Single substitutions in a minibinder against a Chloroflexota oxidoreductase

The target was an LLM class flavin-dependent oxidoreductase from a Chloroflexota bacterium.

Target sequence: MLTPPRTPANTHHLTPNTSMKFGTFHLFQKPPGWGDEDVFRAELEQIEKAEELGFDAVWLAEHHFQWYGIATDLMVIAGWVAARTQRVRIGTAIVVLPFHNPVRLAEQAATIDVMSGGRLDFGVGRGYQAAEYAGFGISMDESRARFNESMEVLLKAWTEETFSYDGQYTKVSEVTVLPKPVQKPHPPIYVASWMTPETIKYAAERGFPILAPAGLASDQIKTNYQLYRETLQSLGRDTSNLELPALVHIYVDDNDERGQQIGVEHSMRYGASLVTLGTPMQKGGQLSKEYEHYQEFGQAGRVVREYRQELMLFGNPDSVARKIQWMRDELGVRYVMCWMNMGGLEPDKVLRSMQLFASEVMPRFKTVEAAA

Starting binder sequence: MKEKLLEKAKEYFGEEPEPDFEFDYNNGNTFYAFKSKKGALAFTVDPKDKIIRAFFDDGYTTEILYEA

Co-folded model of the target and the binder:
Amino acid sequence: MLTPPRTPANTHHLTPNTSMKFGTFHLFQKPPGWGDEDVFRAELEQIEKAEELGFDAVWLAEHHFQWYGIATDLMVIAGWVAARTQRVRIGTAIVVLPFHNPVRLAEQAATIDVMSGGRLDFGVGRGYQAAEYAGFGISMDESRARFNESMEVLLKAWTEETFSYDGQYTKVSEVTVLPKPVQKPHPPIYVASWMTPETIKYAAERGFPILAPAGLASDQIKTNYQLYRETLQSLGRDTSNLELPALVHIYVDDNDERGQQIGVEHSMRYGASLVTLGTPMQKGGQLSKEYEHYQEFGQAGRVVREYRQELMLFGNPDSVARKIQWMRDELGVRYVMCWMNMGGLEPDKVLRSMQLFASEVMPRFKTVEAAA
Amino acid sequence: MKEKLLEKAKEYFGEEPEPDFEFDYNNGNTFYAFKSKKGALAFTVDPKDKIIRAFFDDGYTTEILYEA
């Protein structure tokens, strides 16, 4: 140590930037008895509050046909956010690429990037819900091929003045997509990853950050980050400042026991809505395709259920901060996507939880450099 | 205690439920959730395995079944 000790025990455990990023996550879940306008009013108010409170980003989730989430066009919602905010990153977590015309999507995303002054963070994925694929008349067997082709079209549309594409799903000749994104060569692209090493390598090879979804076990997050880092290192890329968003359940209360009870019970109510609210069972015996999908999703939820507790950040500010510190120090998480509105939680409780998080938790994870 | 709560959940649902998840409170209480196609049933027990809270949620309504 060349200066008087400031007692970090080991400089190998400190990165050049120890500051963490925090964003909010917006599912637009429709609780029982709410109208569509109630859902949007609550979520959009929380988005504006997130900027006011100093969150770095807001993240929007795309879902279709089910009360699980009613944000169906993230570019429309991102346009509203761009108009109502000045600073926050506007993230998608995620646009389901197979459901969109990629030429049209390129236009929409570039328009949002222009309108927002370069604040779009473009998160993409394949989706996993059979009912959503069925509602668009698209086979799930095509999901990977459609995703890969759409990504190629998007990148060409944003980076080439005029392009042609002769693919399986997109065939265009000499198309000029306008506007172009403000962010060059394109908006930052984030790729949702679950357990598939191929998806992690795909993202790393292209320099696209990965997004860790809710319900992923902590050791799987660590494994995914290691694979991502190793892939970058094999390509000679810098790995010192990786900011890979991780989605976690958060509820903060002044009282630790009340915070844990409210948080865990609403996480369970969120889980119940996956089984019942979005499954229009046909009385009289016929099983709908949507029901088959929920059985598969329930199976995926079962696979990850035993690990949820570690990434359920419920309690008072001290309890929540301890878990965030553990995520930073043990998992290498530098970017937390805060899911704070879940399972029909009352809007006033969401806003108070956000306020307590911003005033009592977030400041503990800002470096002196970041604060200056 | 989980086995006893699973049997209570089976009686409540009238069908075989599945364990959903557990959560350990800082105060030593434990939360247990069980699910079926009918919804979710949850119990909170104290460190001596006494049930102090139970509720059912089907995605439409929450029904408090017991609260000490």

Every statement about binding is a prediction from a modelled interface, with structures and outcomes alike computed rather than measured.

(1) The substitution P19A was made in the binder's first strand, where the proline had no stable contact with the target. The variant was predicted to outperform the starting sequence as a binder. A19 packed against target Q299, and binder Y25 gained a contact with target E257. Meanwhile, binder E18 lost its salt bridge to target R302, binder R53 its packing on target Q261, and binder D58 its backbone hydrogen bond to target T276. Removing the proline ring may have let the strand settle more favorably against the target. The P19A variant became the parent sequence.

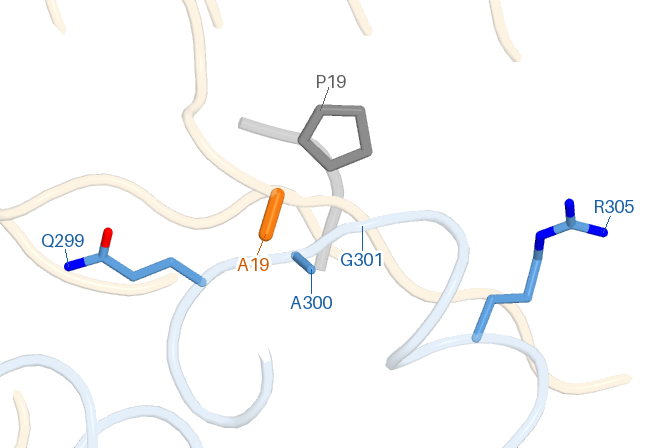
P19A near target Q299, A300, G301 and R305, with the old side chain in gray, the new one in orange and target residues in blue. Each close-up shows one of several predicted models, with close polar atoms joined by dashes; only those that persist from model to model count as bonds in the text.

(2) N27D altered a binder loop residue that had formed a hydrogen bond with target E257. When it was introduced, predicted binding weakened sharply. D27 still lay against E257, but the hydrogen bond was gone and two negative charges were now close together. Exchanging an amide donor for a repelling carboxylate probably explained the result, and N27 was retained.

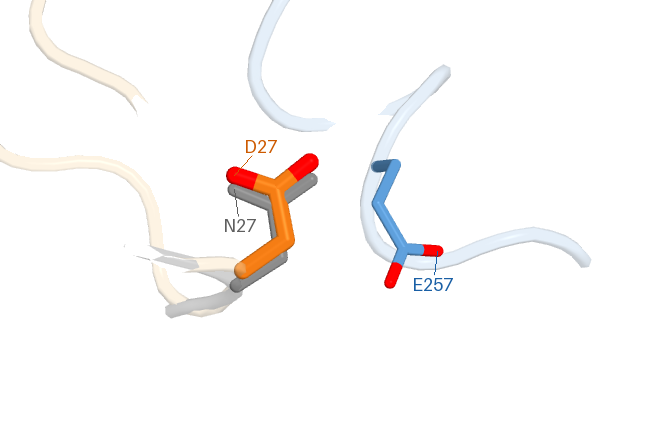
N27D beside target E257.

(3) F23Q replaced a first-strand phenylalanine that had packed against target Q260, V264, Q309, M312 and F314. With this substitution in place, the target was predicted to be engaged far less well than by the parent sequence. Of those partners, Q23 kept only V264. A smaller, polar side chain was presumably a poor filler for this largely hydrophobic site, and F23 was kept.

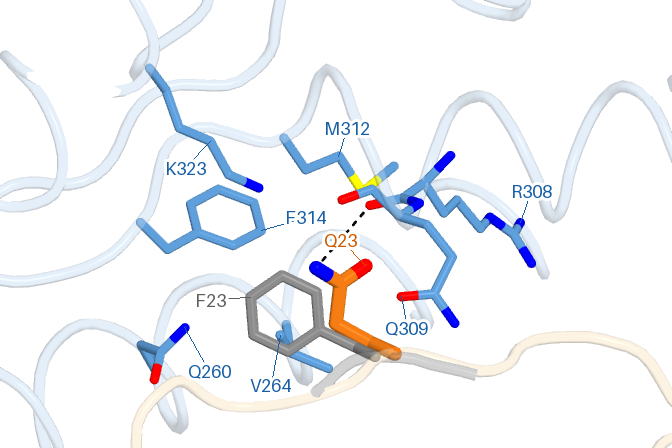
F23Q among target Q260, V264, Q309, M312 and F314.

(4) E18Q removed the charge from a first-strand residue that, in the parent sequence, only grazed target Q299, A300 and G301. By the model's reckoning, the variant was a weaker binder than the parent. Q18 made no persistent contact with the target, although the loss of such marginal contacts did not clearly account for the decline. The substitution was not carried forward.

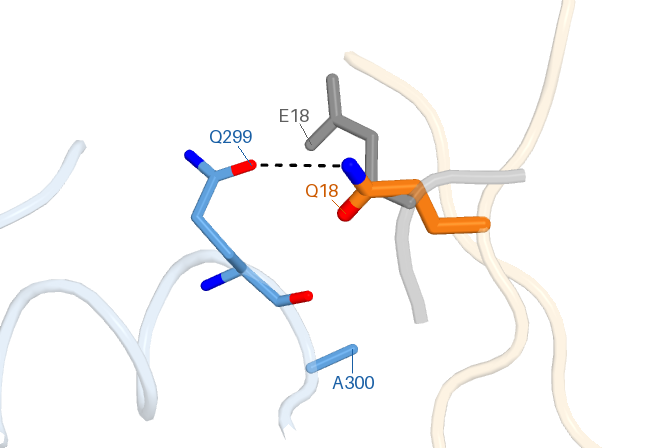
E18Q near target Q299 and A300.

(5) R53Y changed a residue in the binder's fourth strand that had packed against target E265 and formed a salt bridge with it. With tyrosine installed, the design was predicted to be a markedly inferior binder. Y53 made only glancing contact with E265. The likely cause was the missing salt bridge, which a neutral aromatic ring could not supply, and the parent sequence stood.

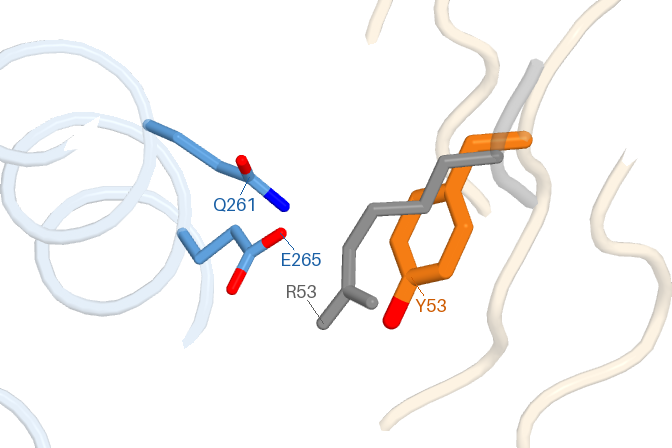
R53Y near target Q261 and E265.

(6) F23M placed methionine where the binder's phenylalanine had rested on target Q260, V264, Q309, M312 and F314. The substitution was a large loss for predicted binding and was discarded. M23 preserved most of the packing but no longer reached M312. Together with F23Q, this suggested that hydrophobicity alone was insufficient and that the site favored the broad, rigid shape of the ring.

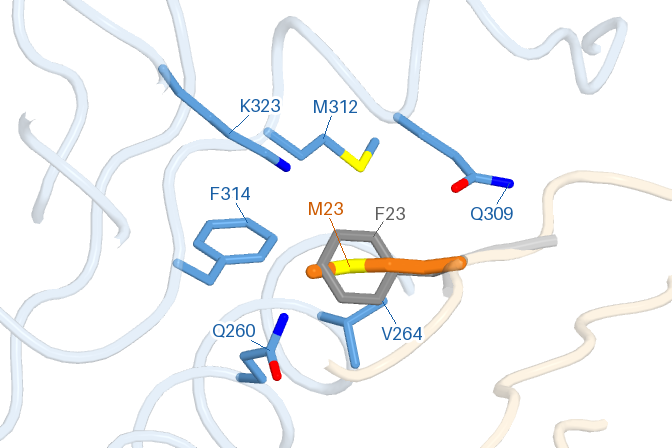
F23M among target Q260, V264, Q309, M312 and F314.

(7) F21L replaced another first-strand phenylalanine, which had packed against target V264, M268, R308 and M312. The variant was predicted to roughly match the parent sequence as a binder. L21 gave up V264 and R308 but stayed in contact with M268 and M312, so covering these methionines may have been the main contribution of the position. With no clear advantage, leucine was not adopted.

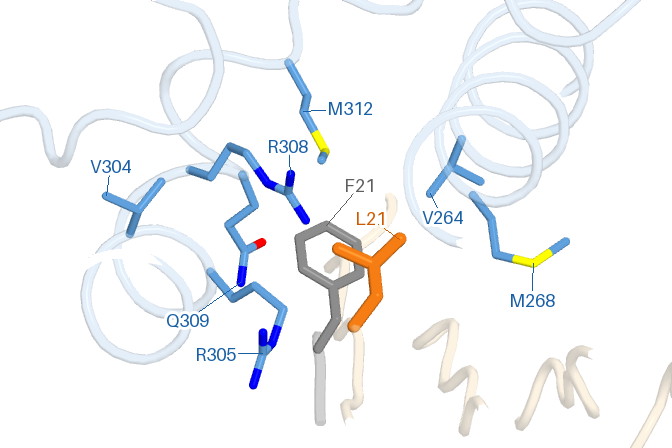
F21L among target V264, M268, R308 and M312.

(8) Y25W enlarged a first-strand aromatic residue that had lain against target E257, Q260 and Q261. On its introduction, predicted binding fell steeply. W25 touched the same target residues, so the contacts did not explain the outcome. The larger indole may have fitted this polar helical surface less well, or the tyrosine hydroxyl may have mattered. Y25 was retained.

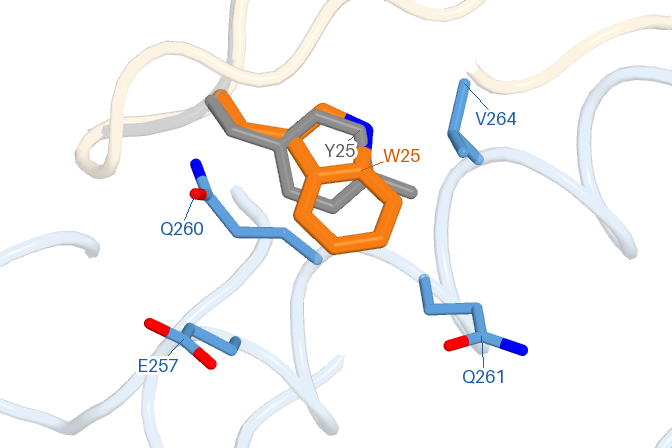
Y25W against target E257, Q260, Q261 and V264.

(9) D58W altered a binder loop residue that had only brushed target T276. With tryptophan in place, the target was predicted to be engaged about as well as by the parent sequence. W58 found no stable partner. Elsewhere, binder E22 formed a salt bridge with target R305, and binder K35 and R53 packed against target A272 and Q261, respectively, without evident benefit. Position 58 appeared to be peripheral, and the parent was left unchanged.

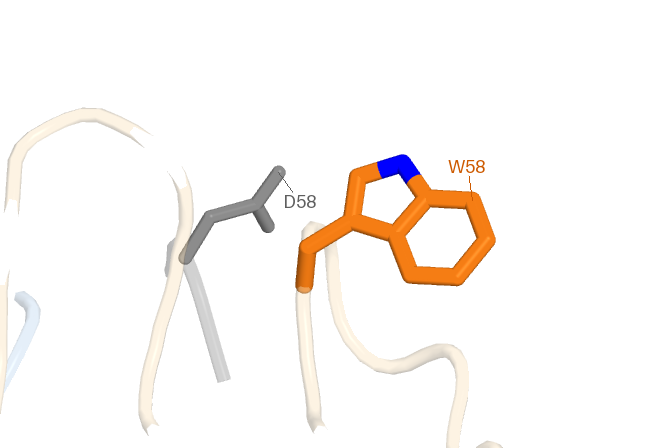
D58W, with no target residue close enough to be drawn.

(10) F55A removed a fourth-strand aromatic ring that had packed against target E265. The model rated this variant a weaker binder than the parent sequence. A55 had no lasting contact with the target, although binder R53 gained packing on target Q261. Alanine was probably too short to cover the E265 side chain next to its salt bridge with R53, and F55 was kept.

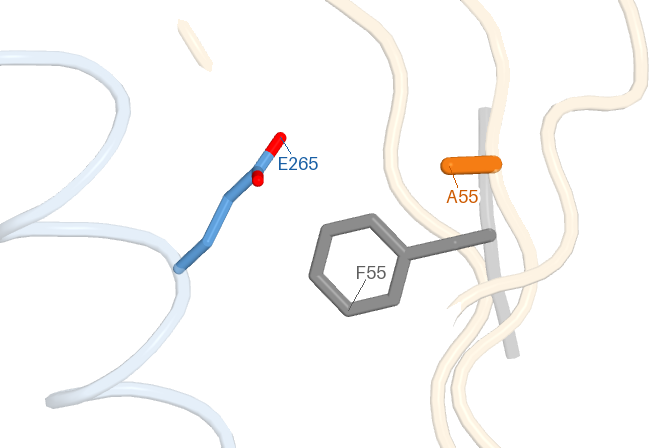
F55A near target E265.

(11) R53I put a branched hydrophobic residue in place of the binder arginine that had paired with target E265. With it installed, the design was computed to be a greatly inferior binder. I53 did not hold any target contact. Binder F23 also lost target Q309, while binder F21 and D57 picked up target S267 and M268, respectively. As with R53Y, the result pointed to a need for a long, positively charged side chain, and arginine was retained.

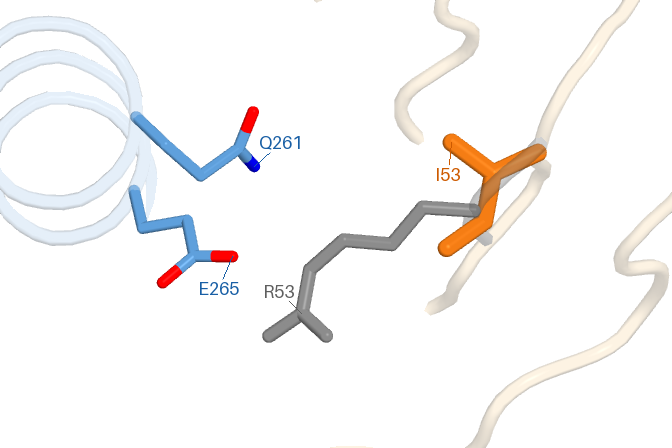
R53I near target Q261 and E265.

(12) E18K reversed the charge of the binder residue that had lightly touched target Q299, A300 and G301. The substitution was a loss for predicted binding and was not kept. Like Q18, K18 had no stable target contact. Lysine might have been disfavored by nearby target arginines, but no such repulsion was seen, and charge repulsion could not explain the similar result with glutamine.

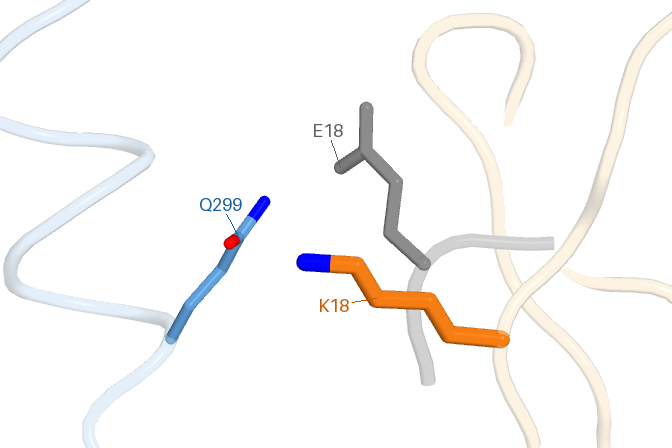
E18K near target Q299, with the old binder superposed on the new pose.

(13) E18I introduced a hydrophobic side chain at the same position, where glutamate had skimmed target Q299, A300 and G301. The variant was predicted to surpass the parent sequence as a binder. I18 made only faint contact with target V275, G298 and Q299. Binder A40 moved from target M268 to A272, which binder D57 also reached. Binder Y25 lost target E257, but that had occurred in neutral and weaker variants too. Given the glutamine and lysine results, removal of the negative charge was an unlikely explanation. The β-branched isoleucine may instead have stabilized the strand and offered a nonpolar surface to V275. The P19A/E18I variant became the parent sequence.

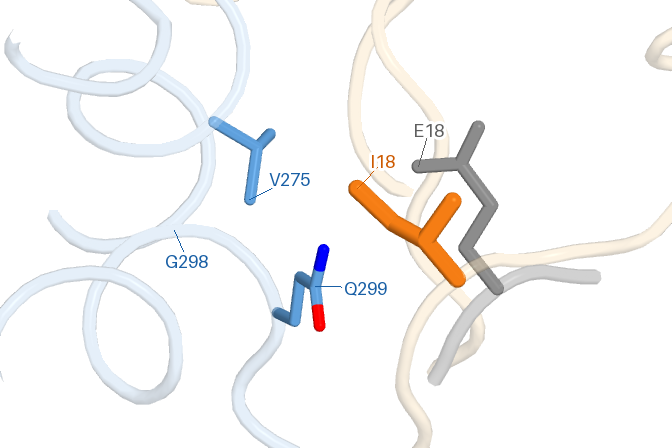
E18I near target V275, G298 and Q299.

(14) K35F replaced a lysine in the binder's second strand that had packed against target V275 and lain close to the like-charged target R308. When it was introduced, predicted binding improved greatly. F35 packed against target M268, G271, V275 and V304. In addition, binder I18 gained a backbone hydrogen bond to target R305, binder A19 packed against V304 and R305, and binder K2 was no longer close to R305. The ring probably filled a nonpolar patch left open by the small G271, while removal of the lysine relieved charge repulsion. The substitution was carried forward.

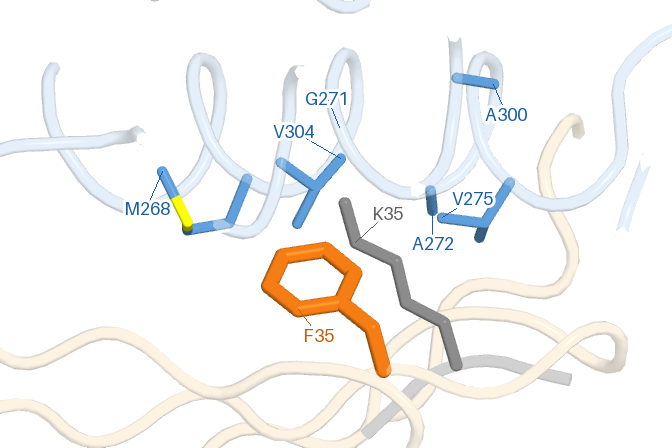
K35F among target M268, G271, A272, V275, A300 and V304.

The best design overall was E18I/P19A/K35F. It had a confidently modelled interface and was predicted to bind far better than the starting sequence.

Final binder sequence: MKEKLLEKAKEYFGEEPIADFEFDYNNGNTFYAFFSKKGALAFTVDPKDKIIRAFFDDGYTTEILYEA

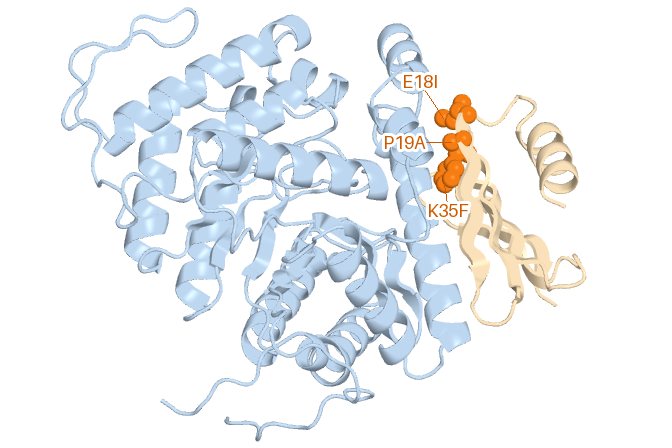
The final complex, with the target in pale blue, the binder in pale orange and the substituted side chains E18I/P19A/K35F as orange spheres.

Overall, the predictions favored a binder that covered the target's nonpolar patches with aromatic rings: F23 over V264, M312 and F314, and F35 over M268, G271, V275 and V304. Binder position 21, beside target M268 and M312, accepted phenylalanine or leucine. Isoleucine at 18 and alanine at 19 were preferred near target V275, V304 and R305, whereas position 58 was indifferent to the one change tried.

The target's acidic residues called for complementary partners, with binder R53 and F55 against E265 and the neutral donor N27 against E257. Binder Y25 was favored beside target Q260 and Q261. The final model also contained hydrogen bonds from binder D24 to target Q309 and from binder N26 to target D256, Q260 and S319, as well as a salt bridge between binder D57 and target R269, although these positions were not varied. The predictions argued against placing like charges near target E257 or R308, and against binder changes that removed the ring at 23 or 55, removed the positive charge at 53, enlarged 25 to tryptophan, or put glutamine or lysine at 18.